User: The target is the transcription termination/antitermination protein NusG from Desulfurobacteriaceae.

Target sequence: MEEKKWYSLHVQSGFENRVKANILKALKEEGLENKVEEIFIPAVEKVIFKVAGKEKGEIPLRGEPRIHEIEGEEGKKVVFKIEDGKVWVESCECEKKKCIPDKPIEKIGQKIKCPENKVEAKIELRDKLYPGYIFIKADLDKNVQSTIRRVPRVLGFVSAGGKPVVVPEAEIQAMRERLKKGVPKIKKLKFDIGDKVKIKEGPFIGFEGSISEIDPEREKIIVLVNIFDRQTPVELEFDQIEKIS

Starting minibinder: RLRLNKEKLEKMSPEEKRAFYREYVRDMGKDPERQIYHNLAVASIAEAGLDNVSEEDVERFNEAFEVDFTLEQVKDAAIGLVDAMFEVHREERQ

This is the structural model for those sequences.
């Protein structure tokens, strides 16, 4: 049995997950699935929330335990718990309670649906470190290479002198460690002073407020939480709030 | 674990209630799962407004806090809890 090594594969950006699936399918059809140990896409594992098919938010799968509230299409709330790389419904305001499964989900592509509220949580890869590149630990013989190269949207192996370059295990581990710490985000949500927001995480989760200050440099927002005619400023991050239209 | 108790709260002075709710909020903060359940129940009351609290809001509060409070008791507790949340938050910012 040959020792399996890491190689880098150039693929069309945005198709990394599809290419991974198609490579595994192609290798299985050729009886070569035992030649590949792992296909790694260096991206952040996230829980993606949708309501009626529209994406409403995302949170990391890894890290400290999180509880995340989603308001369904009819205004009923579904509360998800994310802990130790697992996701489950902690509580749901739905009548049938069909969305509270016996087992949490934990694998990329798995999802939990609450059909009554049209709420879905799915585990996906986001915020890719190297868009257009995936990494394959394999016994990369001639047949494996040719099978992989025929997969749609595969552009080729990263090569030197016409031969695929071995990626040291230490570089793969460094990617894994960087992903655990989180990928630095480019600010992509627009918030303005005076906008009304709902707090999605932290000690004030579930409450509403208005934005009083924005510090783009620190990536912080001051939300004035106003409850029963009382106000307090709460410092939050952009991903801890949701704009109310 | 601290729990809300109808009979104990009725016997407390206003100052004793404030102190109790601050301790309750600090205790709740040690358990994020508990915190979210309690917060969501209080937030629904806050969104409705004190004059528009429904029977459903009361039931949600009672279920979350494991109590059988009346409408007025729920309003009182929600106000006390929010005040305590603000006070604890201000202390932690210092």

Every structure and binding outcome discussed here is computed rather than measured. What does E33V+N39Y do to the binder?

Model: The modelled interaction gets much weaker. In helix 3 of the starting binder, Glu33 lies against the target's like-charged Glu90, while Asn39 hydrogen-bonds to the target backbone at Pro203 and Ile205 and touches Phe207. The candidate cannot be placed reliably, so its contacts are unknown. Losing those hydrogen bonds is a plausible cause, but the two mutations cannot be separated. The starting design remains the incumbent.

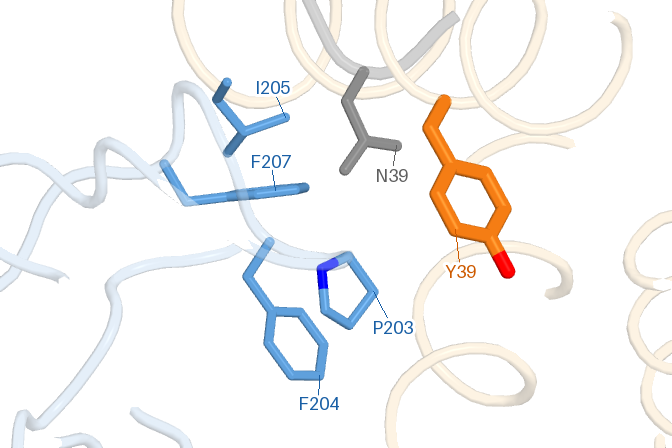
N39Y, with the old side chain in gray, the new one in orange, and target residues Pro203, Phe204, Ile205 and Phe207 in blue. The close-ups each come from a single predicted structure, whose polar contacts are dashed; a bond that most other predictions lack is treated as absent in the text.

User: What about N39W alone?

Model: It is predicted to be deleterious and is dropped. Again there is no trustworthy pose. Asparagine's small amide can both donate and accept hydrogen bonds, and a bulky aromatic probably cannot take its place so close to the target backbone.

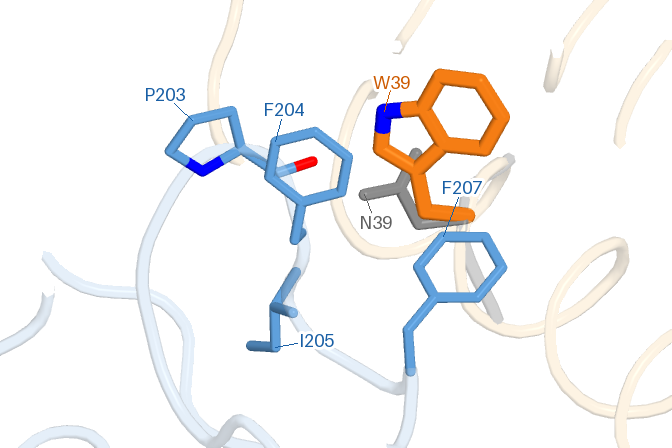
N39W laid onto the earlier pose, beside target Pro203, Phe204, Ile205 and Phe207.

User: And I79V?

Model: The modelled interaction is about the same, so the incumbent stays. Both isoleucine and valine at this helix 5 position rest against the target's Phe228, suggesting that the extra carbon adds little.

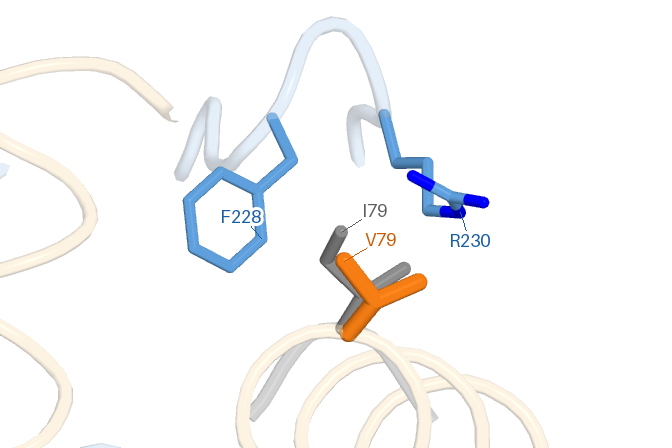
I79V with target Phe228 and Arg230.

User: How does Q35M+R93M fare?

Model: The pair is predicted to be neutral and is not kept. In helix 3, Met35 retains glutamine's contact with target Pro203 and adds Ile205. In helix 5, Arg93 only grazes target Pro233, whereas Met93 lies against Glu235. The added contacts bring no evident net gain.

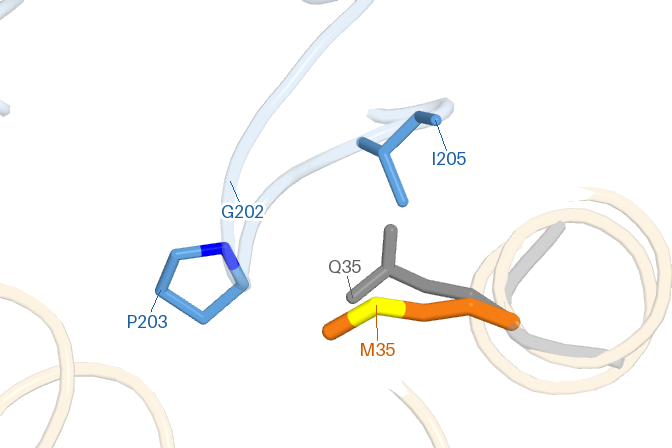
Q35M near target Gly202, Pro203 and Ile205, with the old binder laid onto the new pose.

User: What happens with A46I?

Model: The modelled interaction gets weaker, so alanine stays. Ala46, in helix 3, sits against target Phe228. Isoleucine also reaches Phe207 and Ile227, and its backbone hydrogen-bonds to that of Phe228. However, the binder shifts, and its Val42 and Ile45 lose contact with target Phe207 and Phe228, respectively. The larger side chain seems to fit at its neighbours' expense.

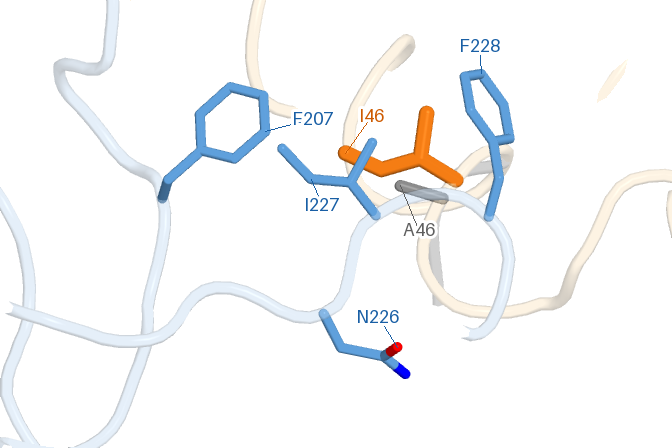
A46I among target Phe207, Ile227 and Phe228, with the old binder laid onto the new pose.

User: What does H89Y do?

Model: It is predicted to be beneficial, and this candidate becomes the incumbent. Both rings at this helix 5 position contact target Phe204 and Val234, but the hydrogen bond to the target backbone moves from Pro233 to Glu235. Binder Arg90 also gains hydrogen bonds to target Thr232 and the backbone of Gln231, and binder Pro32 meets target Ile67. The benefit may therefore come partly from outside the mutated site.

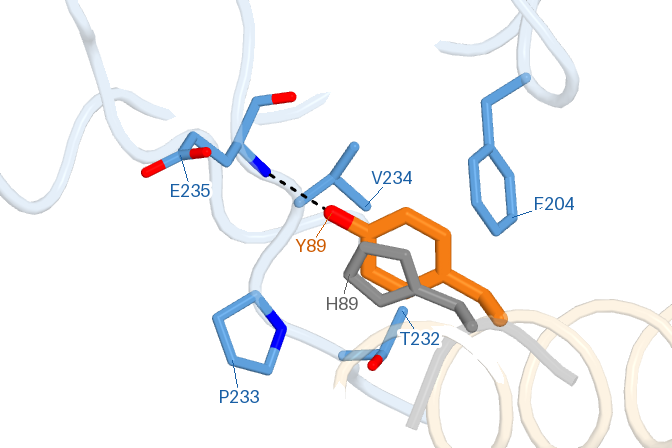
H89Y with target Phe204, Pro233, Val234 and Glu235.

User: What if E47Q is added?

Model: The modelled interaction weakens, and Glu47 is retained. This helix 3 glutamate lies near the target's like-charged Glu208. Glutamine removes that pairing, touches target Phe207 and hydrogen-bonds to the backbone of Glu208 and Asn226. Yet the pose shifts, and despite other new contacts, binder Pro32, Ile36 and Val42 separate from target Ile67, Val79 and Phe207, respectively. Those nonpolar losses may outweigh the gains.

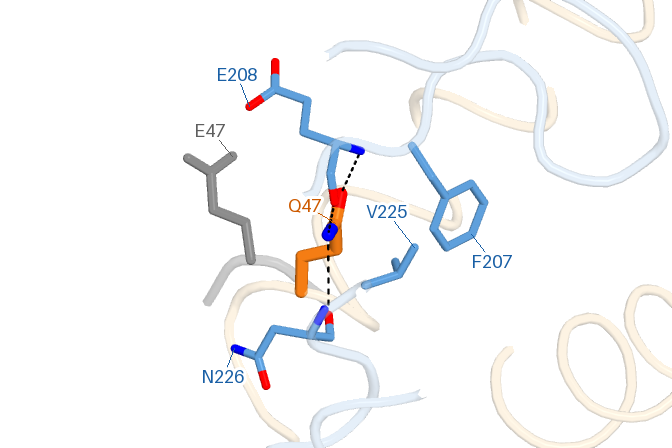
E47Q near target Phe207, Glu208 and Asn226, with the old binder laid onto the new pose.

User: How about Q35E+A78F?

Model: This candidate is predicted to be strongly deleterious and is discarded. Glu35 keeps little of glutamine's contact with target Pro203. In helix 5, Phe78 reaches target Ile227 as well as the Phe228 that alanine touches. The binder moves, and its Asn39 loses the hydrogen bond to target Ile205. The new charge, the added bulk or both could be responsible.

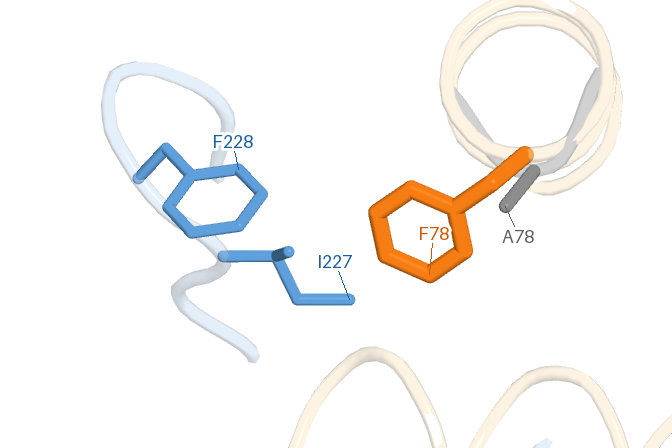
A78F beside target Ile227 and Phe228, with the old binder laid onto the new pose.

User: And I36E+I79V?

Model: The modelled interaction gets stronger, and both mutations join H89Y in the incumbent. Ile36, in helix 3, contacts target Ile67, Val79 and Ile205. In a shifted pose, Glu36 keeps Ile205, adds Gly206 and forms a salt bridge with target Lys198. The binder's own Val79 still meets target Phe228. Binder Leu40 and Ala46 gain contacts with target Gly206 and Ile227, while binder Val42 and Ile45 lose theirs. Since I79V alone is neutral in the starting design, I36E is the likelier source of the gain, perhaps through its charge pairing.

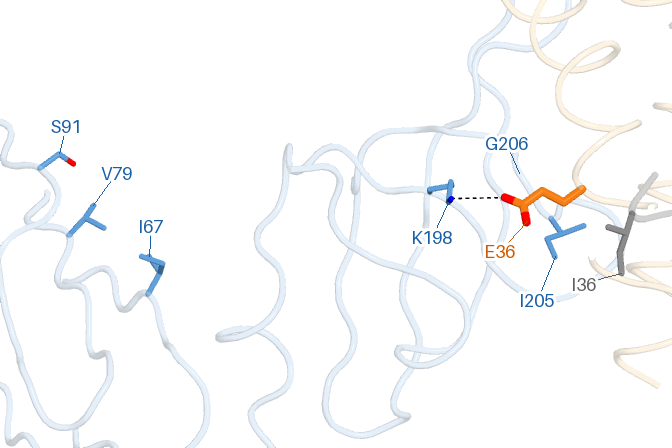
I36E with target Ile67, Val79, Lys198, Ile205 and Gly206.

User: What is the effect of G49V?

Model: The modelled interaction becomes much weaker, so glycine stays. Gly49 lies in a binder loop and only brushes target Phe228 and Asp229, while valine sits against Asp229. The contacts do not explain the drop, though the loop may need a backbone shape that glycine adopts more easily.

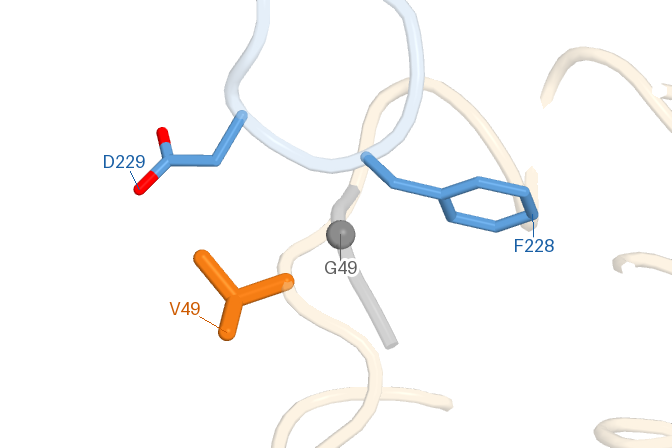
G49V beside target Phe228 and Asp229.

User: What does the reversion Y89H do?

Model: It is predicted to be beneficial, so histidine returns to the incumbent. His89 keeps tyrosine's contacts with target Phe204 and Val234 and the hydrogen bond to the backbone of Glu235, while trading packing against Glu235 for Pro203. Binder Phe86 gains target Val234, and binder Glu92 gains Pro203. The preference between the two rings has reversed, possibly because of the pose that accompanies I36E+I79V.

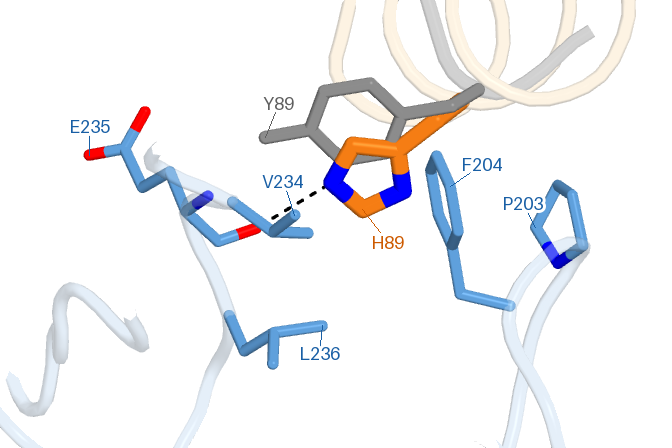
Y89H with target Pro203, Phe204, Val234 and Glu235.

User: How does P32M compare?

Model: It weakens the modelled interaction and is not adopted. Pro32, in helix 3, scarcely reaches target Ile205, whereas methionine makes fuller contact. That does not account for the loss; proline's rigidity may help shape this part of the binder.

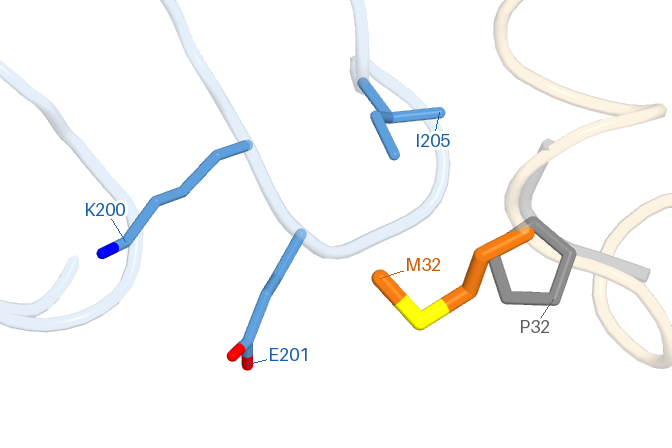
P32M near target Lys200, Glu201 and Ile205.

User: What about M85Q?

Model: The mutation is predicted to be deleterious, and the incumbent stands. Met85, in helix 5, covers target Pro203, Phe204 and Phe207. Glutamine keeps Phe204 and hydrogen-bonds to the backbone of Pro203, but gives up Phe207. The pose also shifts, breaking the salt bridge between binder Glu36 and target Lys198. This aromatic patch appears to suit a nonpolar side chain better.

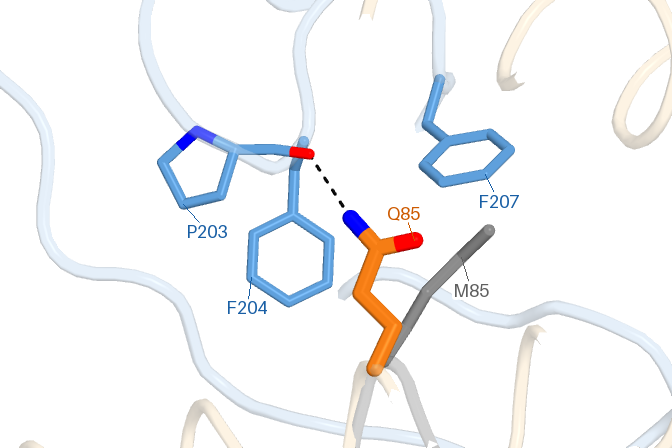
M85Q against target Pro203, Phe204 and Phe207, with the old binder laid onto the new pose.

User: And A46Q?

Model: The modelled interaction gets far weaker, so the mutation is rejected. Ala46 now touches target Ile227 and Phe228 and shares a backbone hydrogen bond with Phe228. Glutamine keeps the packing and bonds to the backbone of target Asn226, but loses the bond to Phe228. Together with A46I, this suggests that a small residue lets the helix sit best.

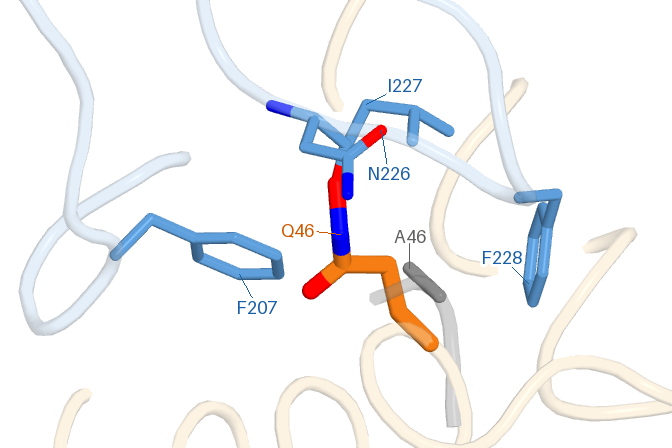
A46Q among target Phe207, Asn226, Ile227 and Phe228.

User: What does V88I change?

Model: It is predicted to be neutral, and valine stays. Either side chain at this helix 5 position touches target Pro203. Binder Glu92 loses its own contact with that proline, at no apparent net cost.

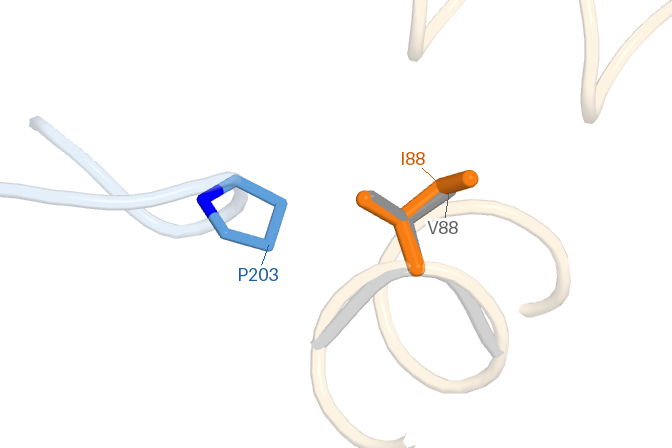
V88I beside target Pro203.

User: Which design is best overall?

Model: The best is the starting binder with I36E+I79V, and its modelled interaction is much stronger than at the start.

Final sequence: RLRLNKEKLEKMSPEEKRAFYREYVRDMGKDPERQEYHNLAVASIAEAGLDNVSEEDVERFNEAFEVDFTLEQVKDAAVGLVDAMFEVHREERQ

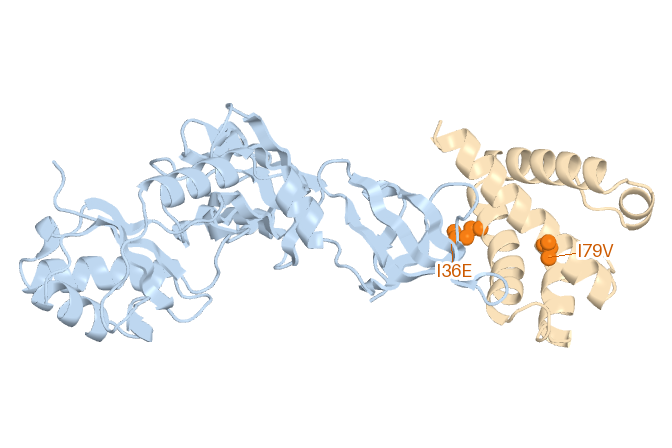
The final complex, with the target in pale blue, the binder in pale orange and the side chains changed by I36E+I79V as orange spheres.

User: What does this target want from a binder?

Model: The predictions favor two helices covering its nonpolar surface with nonpolar side chains. Binder Met85 and Phe86 meet target Phe204, binder Ala43 and Met85 meet Phe207, and binder Ala46, Leu50, Val79 and Val82 gather around target Phe228.

They also favor a few well-placed polar groups: an acid at binder position 36 for target Lys198, asparagine at 39 for the target backbone at Pro203 and Ile205, and a hydrogen-bonding ring at 89, preferably histidine in the final pose. Binder positions 79 and 88 tolerate valine or isoleucine.

On the binder, the predictions argue against aromatics at 39, larger residues at 46 and a polar amide at 85, and for keeping Pro32, Glu47 and Gly49. Extra contacts at one position often come with a weaker modelled interaction, so each mutation is best judged by its effect on the whole interface.